Shaping a minibinder against a polysaccharide deacetylase

The target, a Terrabacteria group polysaccharide deacetylase or one domain of it: MIRRLPRVLMYHSISRPAAGPDDLCVSPERFAEQMLALRSAGLRGVCMRELRAAAEAGRGRRLVGLTFDDAYRDFLETAVPVLERLGFTATVFAVAGMLGKENTWEHRGGTRPRLELLDAAGLREASGRGMEVGSHTTTHPRLSHVEGEELEREVAGSRRLLQEELGLPVEGLCYPYGDLSRPAILAARRAGYRYACATKWRAEGSVYDWPRIFVSEEDTPLRLRAKLALDALRRLGRRSRSGA

The starting binder, 68 residues long: EELSLSDFREAESPDDLLNRLFSRPRNPRELREELDRIIAEIAGSASPEEQRELPEIIPILLAAFAAR

Modelled complex:
């Protein structure tokens, strides 16, 4: 069905943290520049649901998936207005057990900014404005470190919880830390997810192991376009190797 | 040490690849020639649509090199 997975960008927070720069935060001004750069290149940013549908119909060439991990409040308050102005959509992945709380799972020498997460009303508002809501598990664990009933609670349980809280279909999963395992992939399929996003940059992936391109504050419009160009070359170069 | 197709296959991130592309002395003409060889190597396996897009990639990378 999908011969080649379309490209997808990975964002987290659109903010200026008070403690200074953080590699998972892109400033509002830089984010707007990056979105304009996509449009100037003839691309349209879309949520994963739209991306998949277009790719299945053979029309994904001018699309780029836009994804936001953790569901910070700044997604709704800052990213969505920029996206709307350009006619873009995006997917936000929410930690189902942490709605309305903070990113307490973050640990990076104690310097990671403390950021508020969207609650159910905020996620419903984002959905009503054209965004897709996906799951980032229930508690944000490394999924290779959980098994059995706990794995099911994190994967299937998060889908059920979000659908109940939001009254919306949840079709996508995103693996925390990009940490996946064969059991986690199988659990995502059994739970009824239609796709799952990873973090690593790879020439090839699968629907339940969808590679993404990390975006940071350092990505000027030109640097972002260069990264997209390199992604295109790498994907083609993968096909040219002997035995491929 | 010239760029090769394996550099593109083996990089762990686009940022790592950009850093490798721009970290050694070369001029834009040398970079252009290296990119042209890589593109020629992969062009035979590209679809007609992809083949039309390949020549647009070089100016973007050269501009990023100049602005680094």
């Amino acid at each position: 069905m999908i011969r080649r997975l379309p490209r997808v960008l990975m964002y987290h927070s659109i903010s200026r943290p008070a403690a200074g720069p953080d590699d998972l935060c892109v400033s509002p001004e830089r984010f707007a520049e990056q979105m304009l750069a996509l449009r100037s290149a003839g691309l349209r940013g879309v949520c994963m649901r739209e991306l998949r549908a277009a790719a299945e119909a053979g029309r994904g060439r001018r699309l780029v998936g836009l994804t936001f991990d953790d569901a910070y409040r700044d997604f709704l308050e800052t990213a969505v207005p920029v996206l709307e102005r350009l006619g873009f959509t995006a997917t936000v992945f929410a930690v189902a057990g942490m709605l309305g709380k903070e990113n307490t799972w973050e640990h990076r020498g104690g310097t990671r900014p403390r950021l508020e997460l969207l609650d159910a009303a905020g996620l419903r508002e984002a959905s009503g404005r054209g965004m897709e809501v996906g799951s980032h598990t229930t508690t944000h664990p490394r999924l290779s470190h959980v098994e059995g009933e706990e794995l099911e609670r994190e994967v299937a349980g998060s889908r059920r919880l979000l659908q109940e809280e939001l009254g919306l279909p949840v079709e996508g999963l995103c693996y925390p830390y990009g940490d996946l395992s064969r059991p986690a992939i199988l659990a995502a399929r059994r739970a009824g997810y239609r796709y799952a996003c990873a973090t690593k940059w790879r020439a090839e992936g699968s629907v339940y192991d969808w590679p993404r391109i990390f975006v940071s504050e350092e990505d000027t419009p030109l640097r972002l376009r260069a990264k997209l160009a390199l992604d295109a070359l790498r994907r083609l170069g993968r096909r040219s190797r002997s035995g491929a | 040490e010239e760029l090769s197709l394996s550099d593109f296959r083996e990089a762990e991130s686009p940022d790592d690849l950009l850093n490798r592309l721009f970290s050694r002395p070369r001029n834009p003409r040398e970079l252009r020639e290296e990119l042209d060889r890589i593109i020629a190597e992969i062009a035979g396996s590209a679809s007609p649509e992809e083949q039309r897009e390949l020549p647009e990639i070089i100016p973007i990378l050269l501009a990023a090199f100049a602005a680094r």

The site is mainly a helical stretch of the target from Leu222 to Arg241, where greasy Leu230, Leu233 and Leu236 lie among arginines and lysines. All four binder helices reach it. Residues numbered 200 and above belong to the target, as does Arg61; all others named here are the binder's.

Nothing here is measured: structures and outcomes alike are computed predictions. Each design is made from, and compared with, the best so far, called the incumbent.

Q: Would Glu12Gln likely compromise the binder's hold on the target?

A: Unlikely; the predicted hold stays about the same. Glutamate and glutamine both only graze the target's Trp201 from this loop position, so the charge seems to matter little here. The starting binder remains the incumbent.

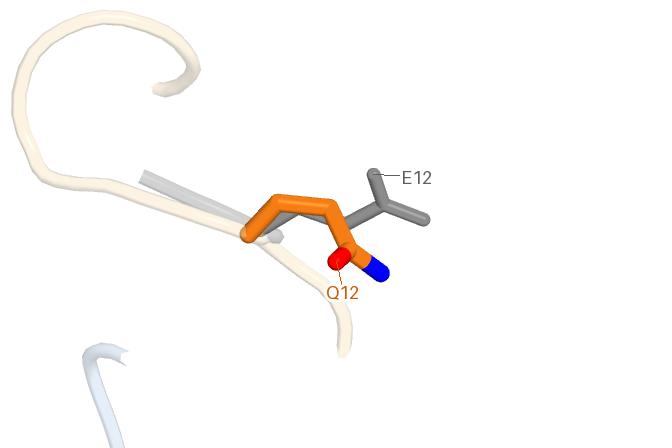
Glu12Gln, with the old side chain gray and the new one orange; target residues, blue in these close-ups, are too distant to be drawn. These views use one predicted model apiece and draw its polar contacts as dashes; the text counts only contacts that most of the models share.

Q: Before I order Asn19His + Ala67Gly, does it hurt binding?

A: No, it is predicted to be essentially neutral. Asn19 in helix 2 only brushes Arg223, and Ala67 in helix 4 only brushes Leu222. Neither replacement makes steady contact, but there is probably little to lose at these edges. Neither edit is kept.

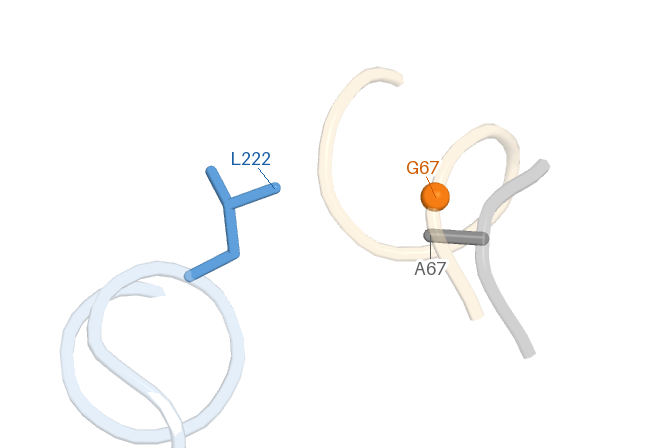
Ala67Gly beside the target's Leu222.

Q: Does Ala11Gln + Ser13Met compromise binding relative to the incumbent?

A: Yes, predicted binding is far worse. The backbone of Ala11, in the loop after helix 1, hydrogen-bonds to Arg234. Gln11 loses that bond and merely skims Trp201 and Arg202, while Met13 grazes Trp201 as serine does. The loop may sit less well, but neither edit can be blamed alone. Both are dropped.

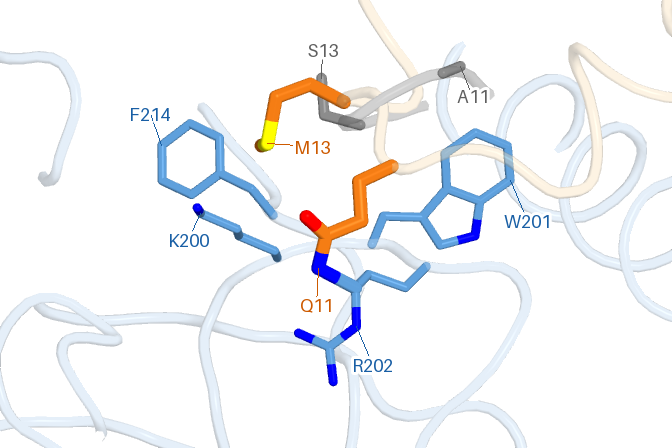
Ala11Gln + Ser13Met near the target's Lys200, Trp201, Arg202 and Phe214, with the old binder laid onto the new pose.

Q: Would Leu21Ile + Leu61Ala likely loosen the hold?

A: Yes, the predicted hold weakens greatly, and the pair is dropped. Ile21 in helix 2 still rests on Leu230, as leucine does. In helix 4, however, Leu61 covers Ala226, Ala229 and Leu230, whereas Ala61 reaches nothing steadily. Uncovering that greasy patch is the likelier cause, though the edits are not separated.

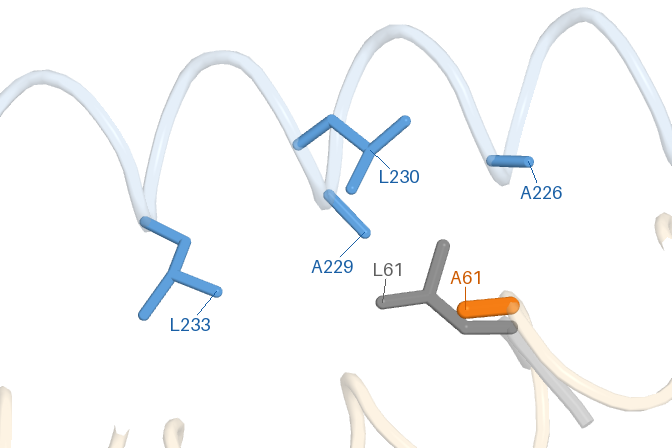
Leu61Ala facing the target's Ala226, Ala229, Leu230 and Leu233.

Q: Before Leu17Phe + Leu18Phe goes on the order sheet, does it hurt binding?

A: Yes, predicted binding suffers. Both helix 2 rings keep the leucines' contacts, and Phe18 adds Ala226. Yet Leu21 leaves Leu230, Asp15 stops lying against Lys227, and Ser45 loses its backbone bond to Arg239. The extra bulk may displace neighbors, and the leucines stay.

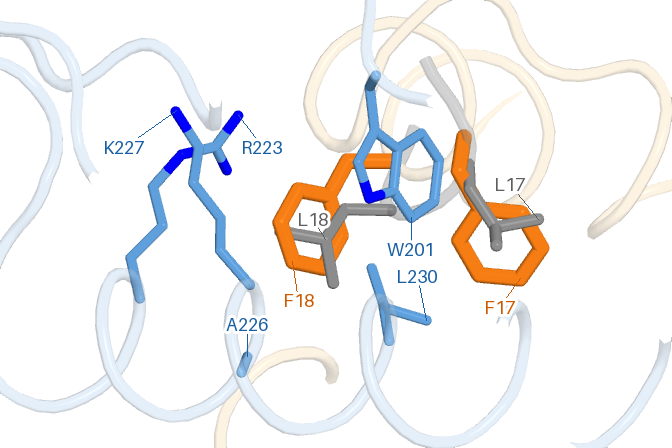
Leu17Phe + Leu18Phe against the target's Trp201, Arg223, Ala226, Lys227 and Leu230.

Q: Does Arg9Leu compromise binding relative to the incumbent?

A: No, it is a predicted improvement. Arg9 in helix 1 lies against Gly237, Arg238 and Arg241, putting a positive charge among positive charges. Leu9 keeps that packing and the backbone bond to Arg234, and trades a hydrogen bond with Gly237 for a backbone bond to Arg238. Leucine probably suits the arginines' hydrocarbon stems while removing repulsion. This design becomes the incumbent.

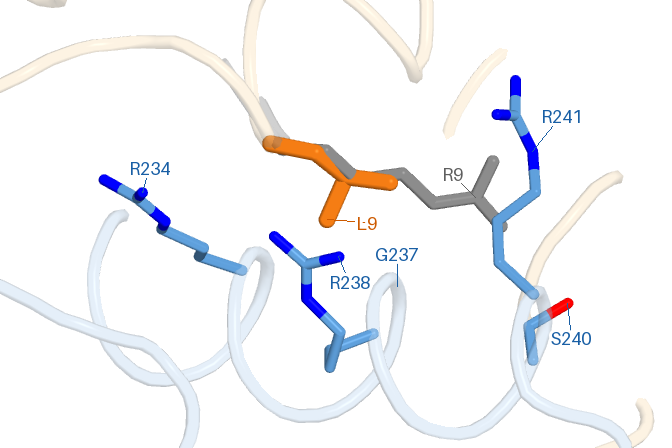
Arg9Leu among the target's Arg234, Gly237, Arg238, Ser240 and Arg241.

Q: Would Ser6Asp + Phe8Trp likely compromise the hold?

A: Unlikely; the hold is predicted to tighten. In helix 1, the hydrogen bond from Ser6 to Arg241 becomes a salt bridge from Asp6. Trp8, like phenylalanine, covers Leu230 and Leu233 and bonds to Arg234 through its backbone. The opposite charge, the broader ring or both may help. Both edits pass into the new incumbent.

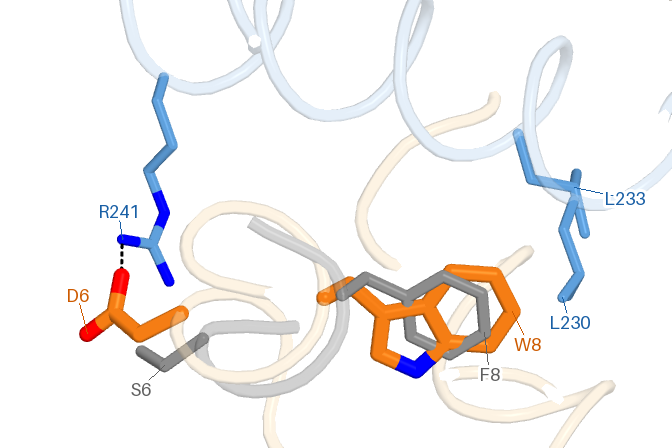
Ser6Asp + Phe8Trp with the target's Leu230, Leu233 and Arg241.

Q: Before I order Pro14Val + Leu61Val, does it hurt binding?

A: No, it is predicted to help. In helix 2, Pro14 touches Trp201 and Lys227, while Val14 lies on Lys227, Leu230 and Asp231. Nearby, Glu12 gains a salt bridge to Lys200, and Leu17 shifts onto Arg234. Val61 gives up Ala226 and Ala229 but, unlike alanine, still reaches Leu230. Helix 2 may be better seated, though credit cannot be divided. This is now the incumbent.

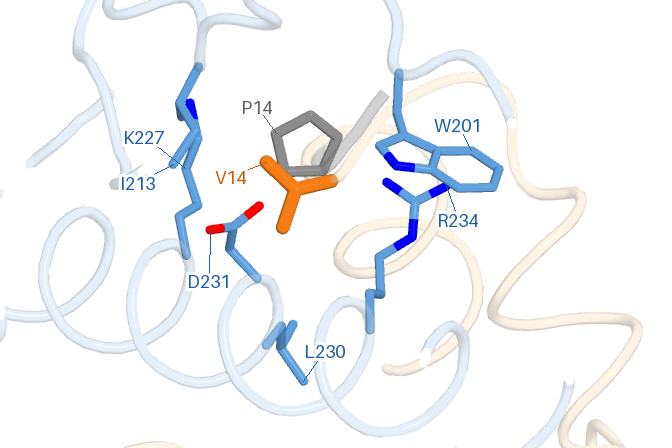
Pro14Val near the target's Trp201, Ile213, Lys227, Leu230, Asp231 and Arg234.

Q: Does Leu5Gly + Leu9Met compromise binding relative to the incumbent?

A: Yes, the predicted loss is large. Leu5 lies on Gly237 and Arg241, and glycine leaves no steady contact there. Met9 packs as leucine does but loses the backbone bond to Arg234. Trp8 loses its own bond to Arg234 and slips off Leu230. Glycine also tends to destabilize helices, so helix 1 may be unsettled. Neither edit is kept.

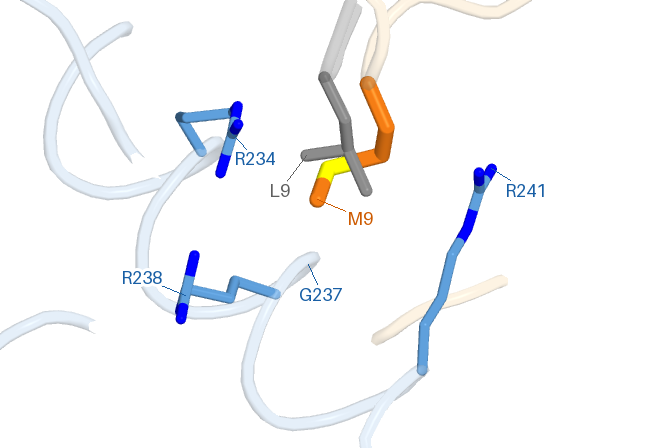
Leu9Met against the target's Arg234, Gly237, Arg238 and Arg241.

Q: Would Leu5Phe + Glu12Gly likely weaken the hold?

A: Yes, the predicted hold is much weaker, so both edits are dropped. Phe5 touches Gly237 and Arg241 just as leucine does. Gly12 exchanges the Lys200 salt bridge for a backbone bond to Arg234. Elsewhere, Glu41 loses its salt bridge to Arg241, and Ala46 leaves Leu236. These contacts do not reveal which edit costs more.

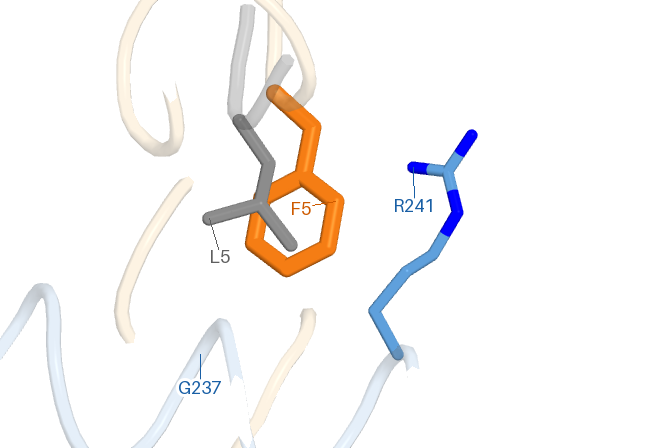
Leu5Phe beside the target's Gly237 and Arg241.

Q: Before Ser13Asp + Ser45His goes on the order sheet, does it hurt binding?

A: No, the prediction is essentially unchanged. Loop position 13 stays marginal, brushing Trp201 instead of Arg234. In helix 3, His45 gives up serine's packing on Arg239 and hydrogen bond to Ser240, but keeps the backbone bond to Arg239 and still touches Ser240. That may be enough. The incumbent stands.

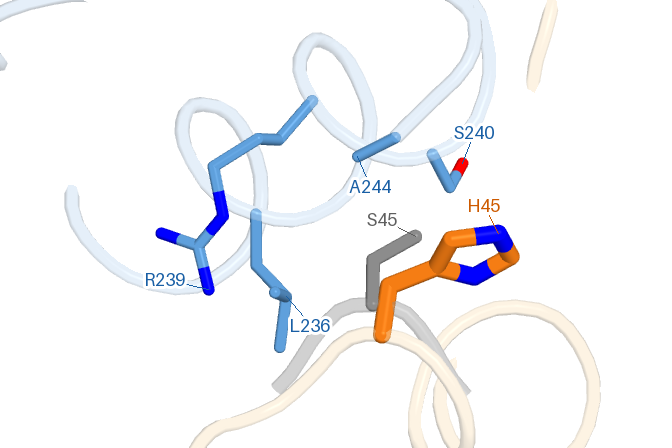
Ser45His near the target's Leu236, Arg239, Ser240 and Ala244.

Q: Does Asp6Phe compromise binding relative to the incumbent?

A: Yes, predicted binding is worse. The salt bridge from Asp6 to Arg241 disappears, the ring hardly reaches that arginine, and Glu41 loses its bridge to it too. This lone edit suggests that position 6 is better served by a charge partner than by greasy bulk. Asp6 stays.

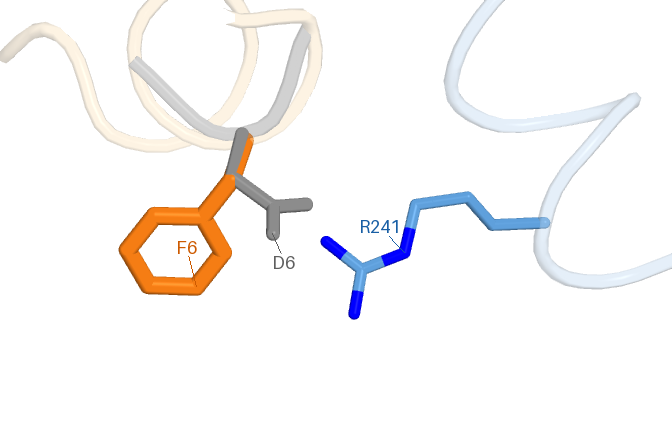
Asp6Phe next to the target's Arg241.

Q: Would Glu50Asp likely compromise the hold?

A: Yes, the hold is predicted to weaken. In helix 4, Asp50 keeps glutamate's salt bridge to Arg239 and even adds one to the target's Arg61, plus contact with Leu236. However, Ser45 loses its backbone bond to Arg239, and Ala46 leaves Leu236. The shorter acid may pull this region out of position, and it is also a poorer helix former. Glu50 stays.

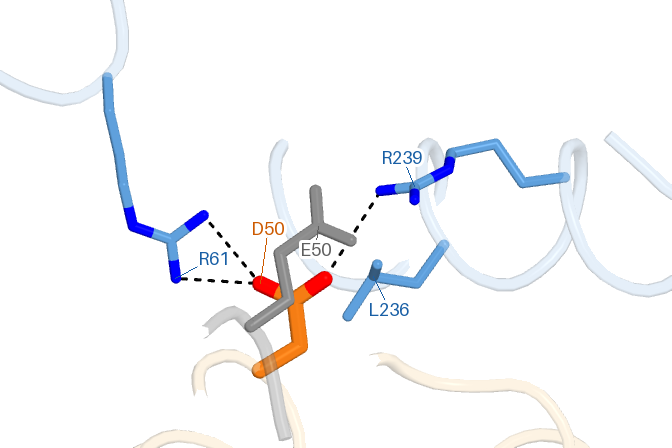
Glu50Asp with the target's Arg61, Leu236 and Arg239.

Q: Before I order Trp8Leu + Ala46Val, does it hurt binding?

A: Yes, binding is expected to suffer. Leu8 touches Leu233 and Arg234 and keeps the backbone bond, but no longer reaches Leu230 as tryptophan does. Val46, in the loop after helix 3, rests on Leu236 like alanine, while neighboring Ser45 loses its bond to Arg239. Either change could be costly, and both are dropped.

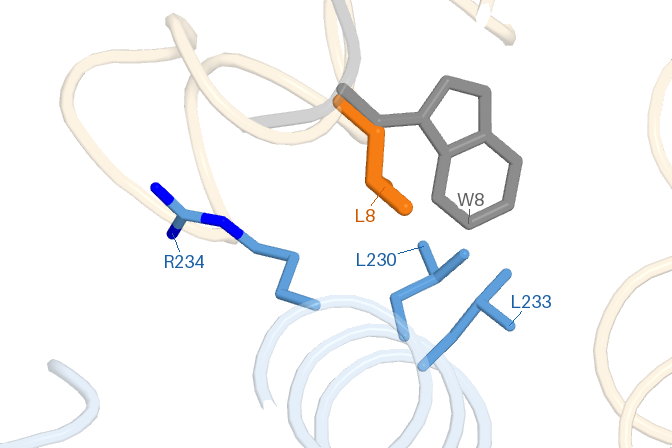
Trp8Leu facing the target's Leu230, Leu233 and Arg234.

Q: Does Trp8Leu + Ala11Phe compromise binding relative to the incumbent?

A: Yes, it is predicted to bind less well. Phe11 keeps alanine's backbone bond to Arg234, but positions 8 and 9 lose theirs. Leu8 again falls short of Leu230, although Leu17 moves onto it. Both designs with Leu8 fare worse, which suggests a ring spans this patch better. The incumbent stands.

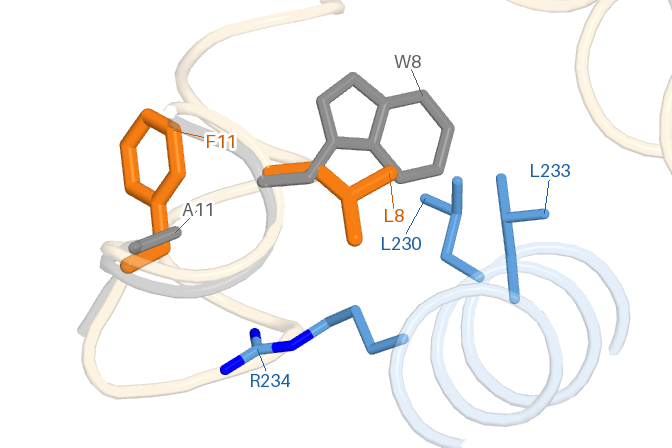
Trp8Leu + Ala11Phe, shown with the target's Leu230, Leu233 and Arg234.

Q: Would Ala11Phe + Glu12Gly likely loosen the hold?

A: Unlikely; the predicted hold is about the same, and neither edit is kept. Phe11 preserves the backbone bond to Arg234. Gly12 forfeits the Lys200 salt bridge, and Ser13 gains a backbone bond to Arg234 as Leu9 loses one. The bridge appears dispensable, which shifts suspicion in the earlier pairs toward Leu5Phe and Trp8Leu.

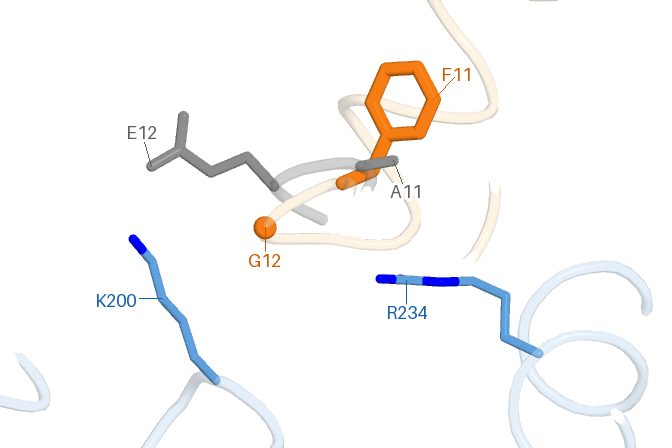
Ala11Phe + Glu12Gly near the target's Lys200 and Arg234.

Q: Before Leu5Phe + Ser45His goes on the order sheet, does it hurt binding?

A: Yes, predicted binding declines, and the pair is dropped. Phe5 keeps leucine's contacts with Gly237 and Arg241, but Glu41 again loses its bridge to Arg241. His45 retains only its packing on Ser240, without serine's hydrogen bonds. Since His45 is tolerated alongside Asp13, and both Phe5 designs fare worse, the ring is the likelier problem, perhaps by disturbing Arg241.

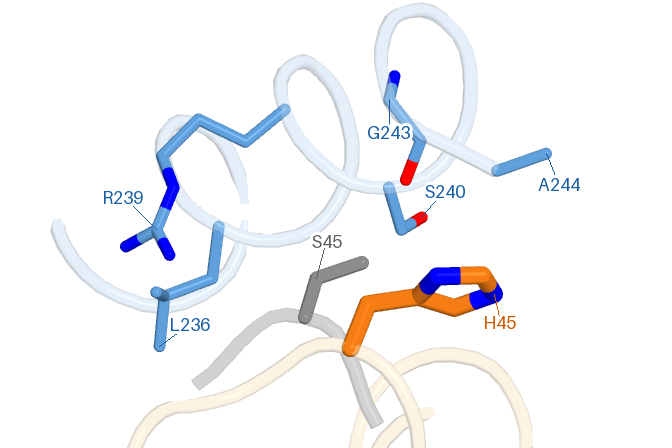
Ser45His beside the target's Leu236, Arg239, Ser240, Gly243 and Ala244.

The best design overall carries Ser6Asp + Phe8Trp + Arg9Leu + Pro14Val + Leu61Val. Its modelled interface is confident, and it is predicted to bind far better than the start.

Its sequence: EELSLDDWLEAESVDDLLNRLFSRPRNPRELREELDRIIAEIAGSASPEEQRELPEIIPIVLAAFAAR

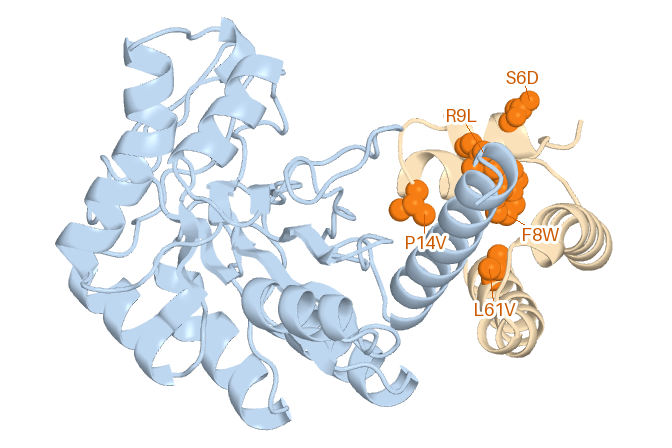
The whole final complex, with the target pale blue, the binder pale orange and the side chains that differ from the start as orange spheres.

For this target, the predictions favor fitted hydrophobic cover along the Leu230, Leu233 and Leu236 face. An aromatic ring at binder position 8 spans Leu230 and Leu233. Val14, Leu18, Leu21 and Val61 gather around Leu230, while Ile39, Ile42 and Ile57 meet Leu233. Leucines at 5 and 9 suit the surface around Gly237 and the neighboring arginine stems.

Around that core, the predictions favor acids facing the target's positive charges: Asp6 and Glu41 at Arg241, Glu50 at Arg239, Asp15 at Arg223 and Lys227, and Glu53 at Arg61. Of these, only positions 6 and 50 are tested directly. Backbone bonds to Arg234 and Arg239 also seem worth preserving, while positions 12, 19 and 67 look forgiving.

The clearest things to avoid, according to the predictions, are arginine at 9, phenylalanine at 6 and aspartate at 50. Paired edits also argue, less directly, against glycine or phenylalanine at 5, leucine at 8, alanine at 61, phenylalanines at both 17 and 18, and Gln11 together with Met13.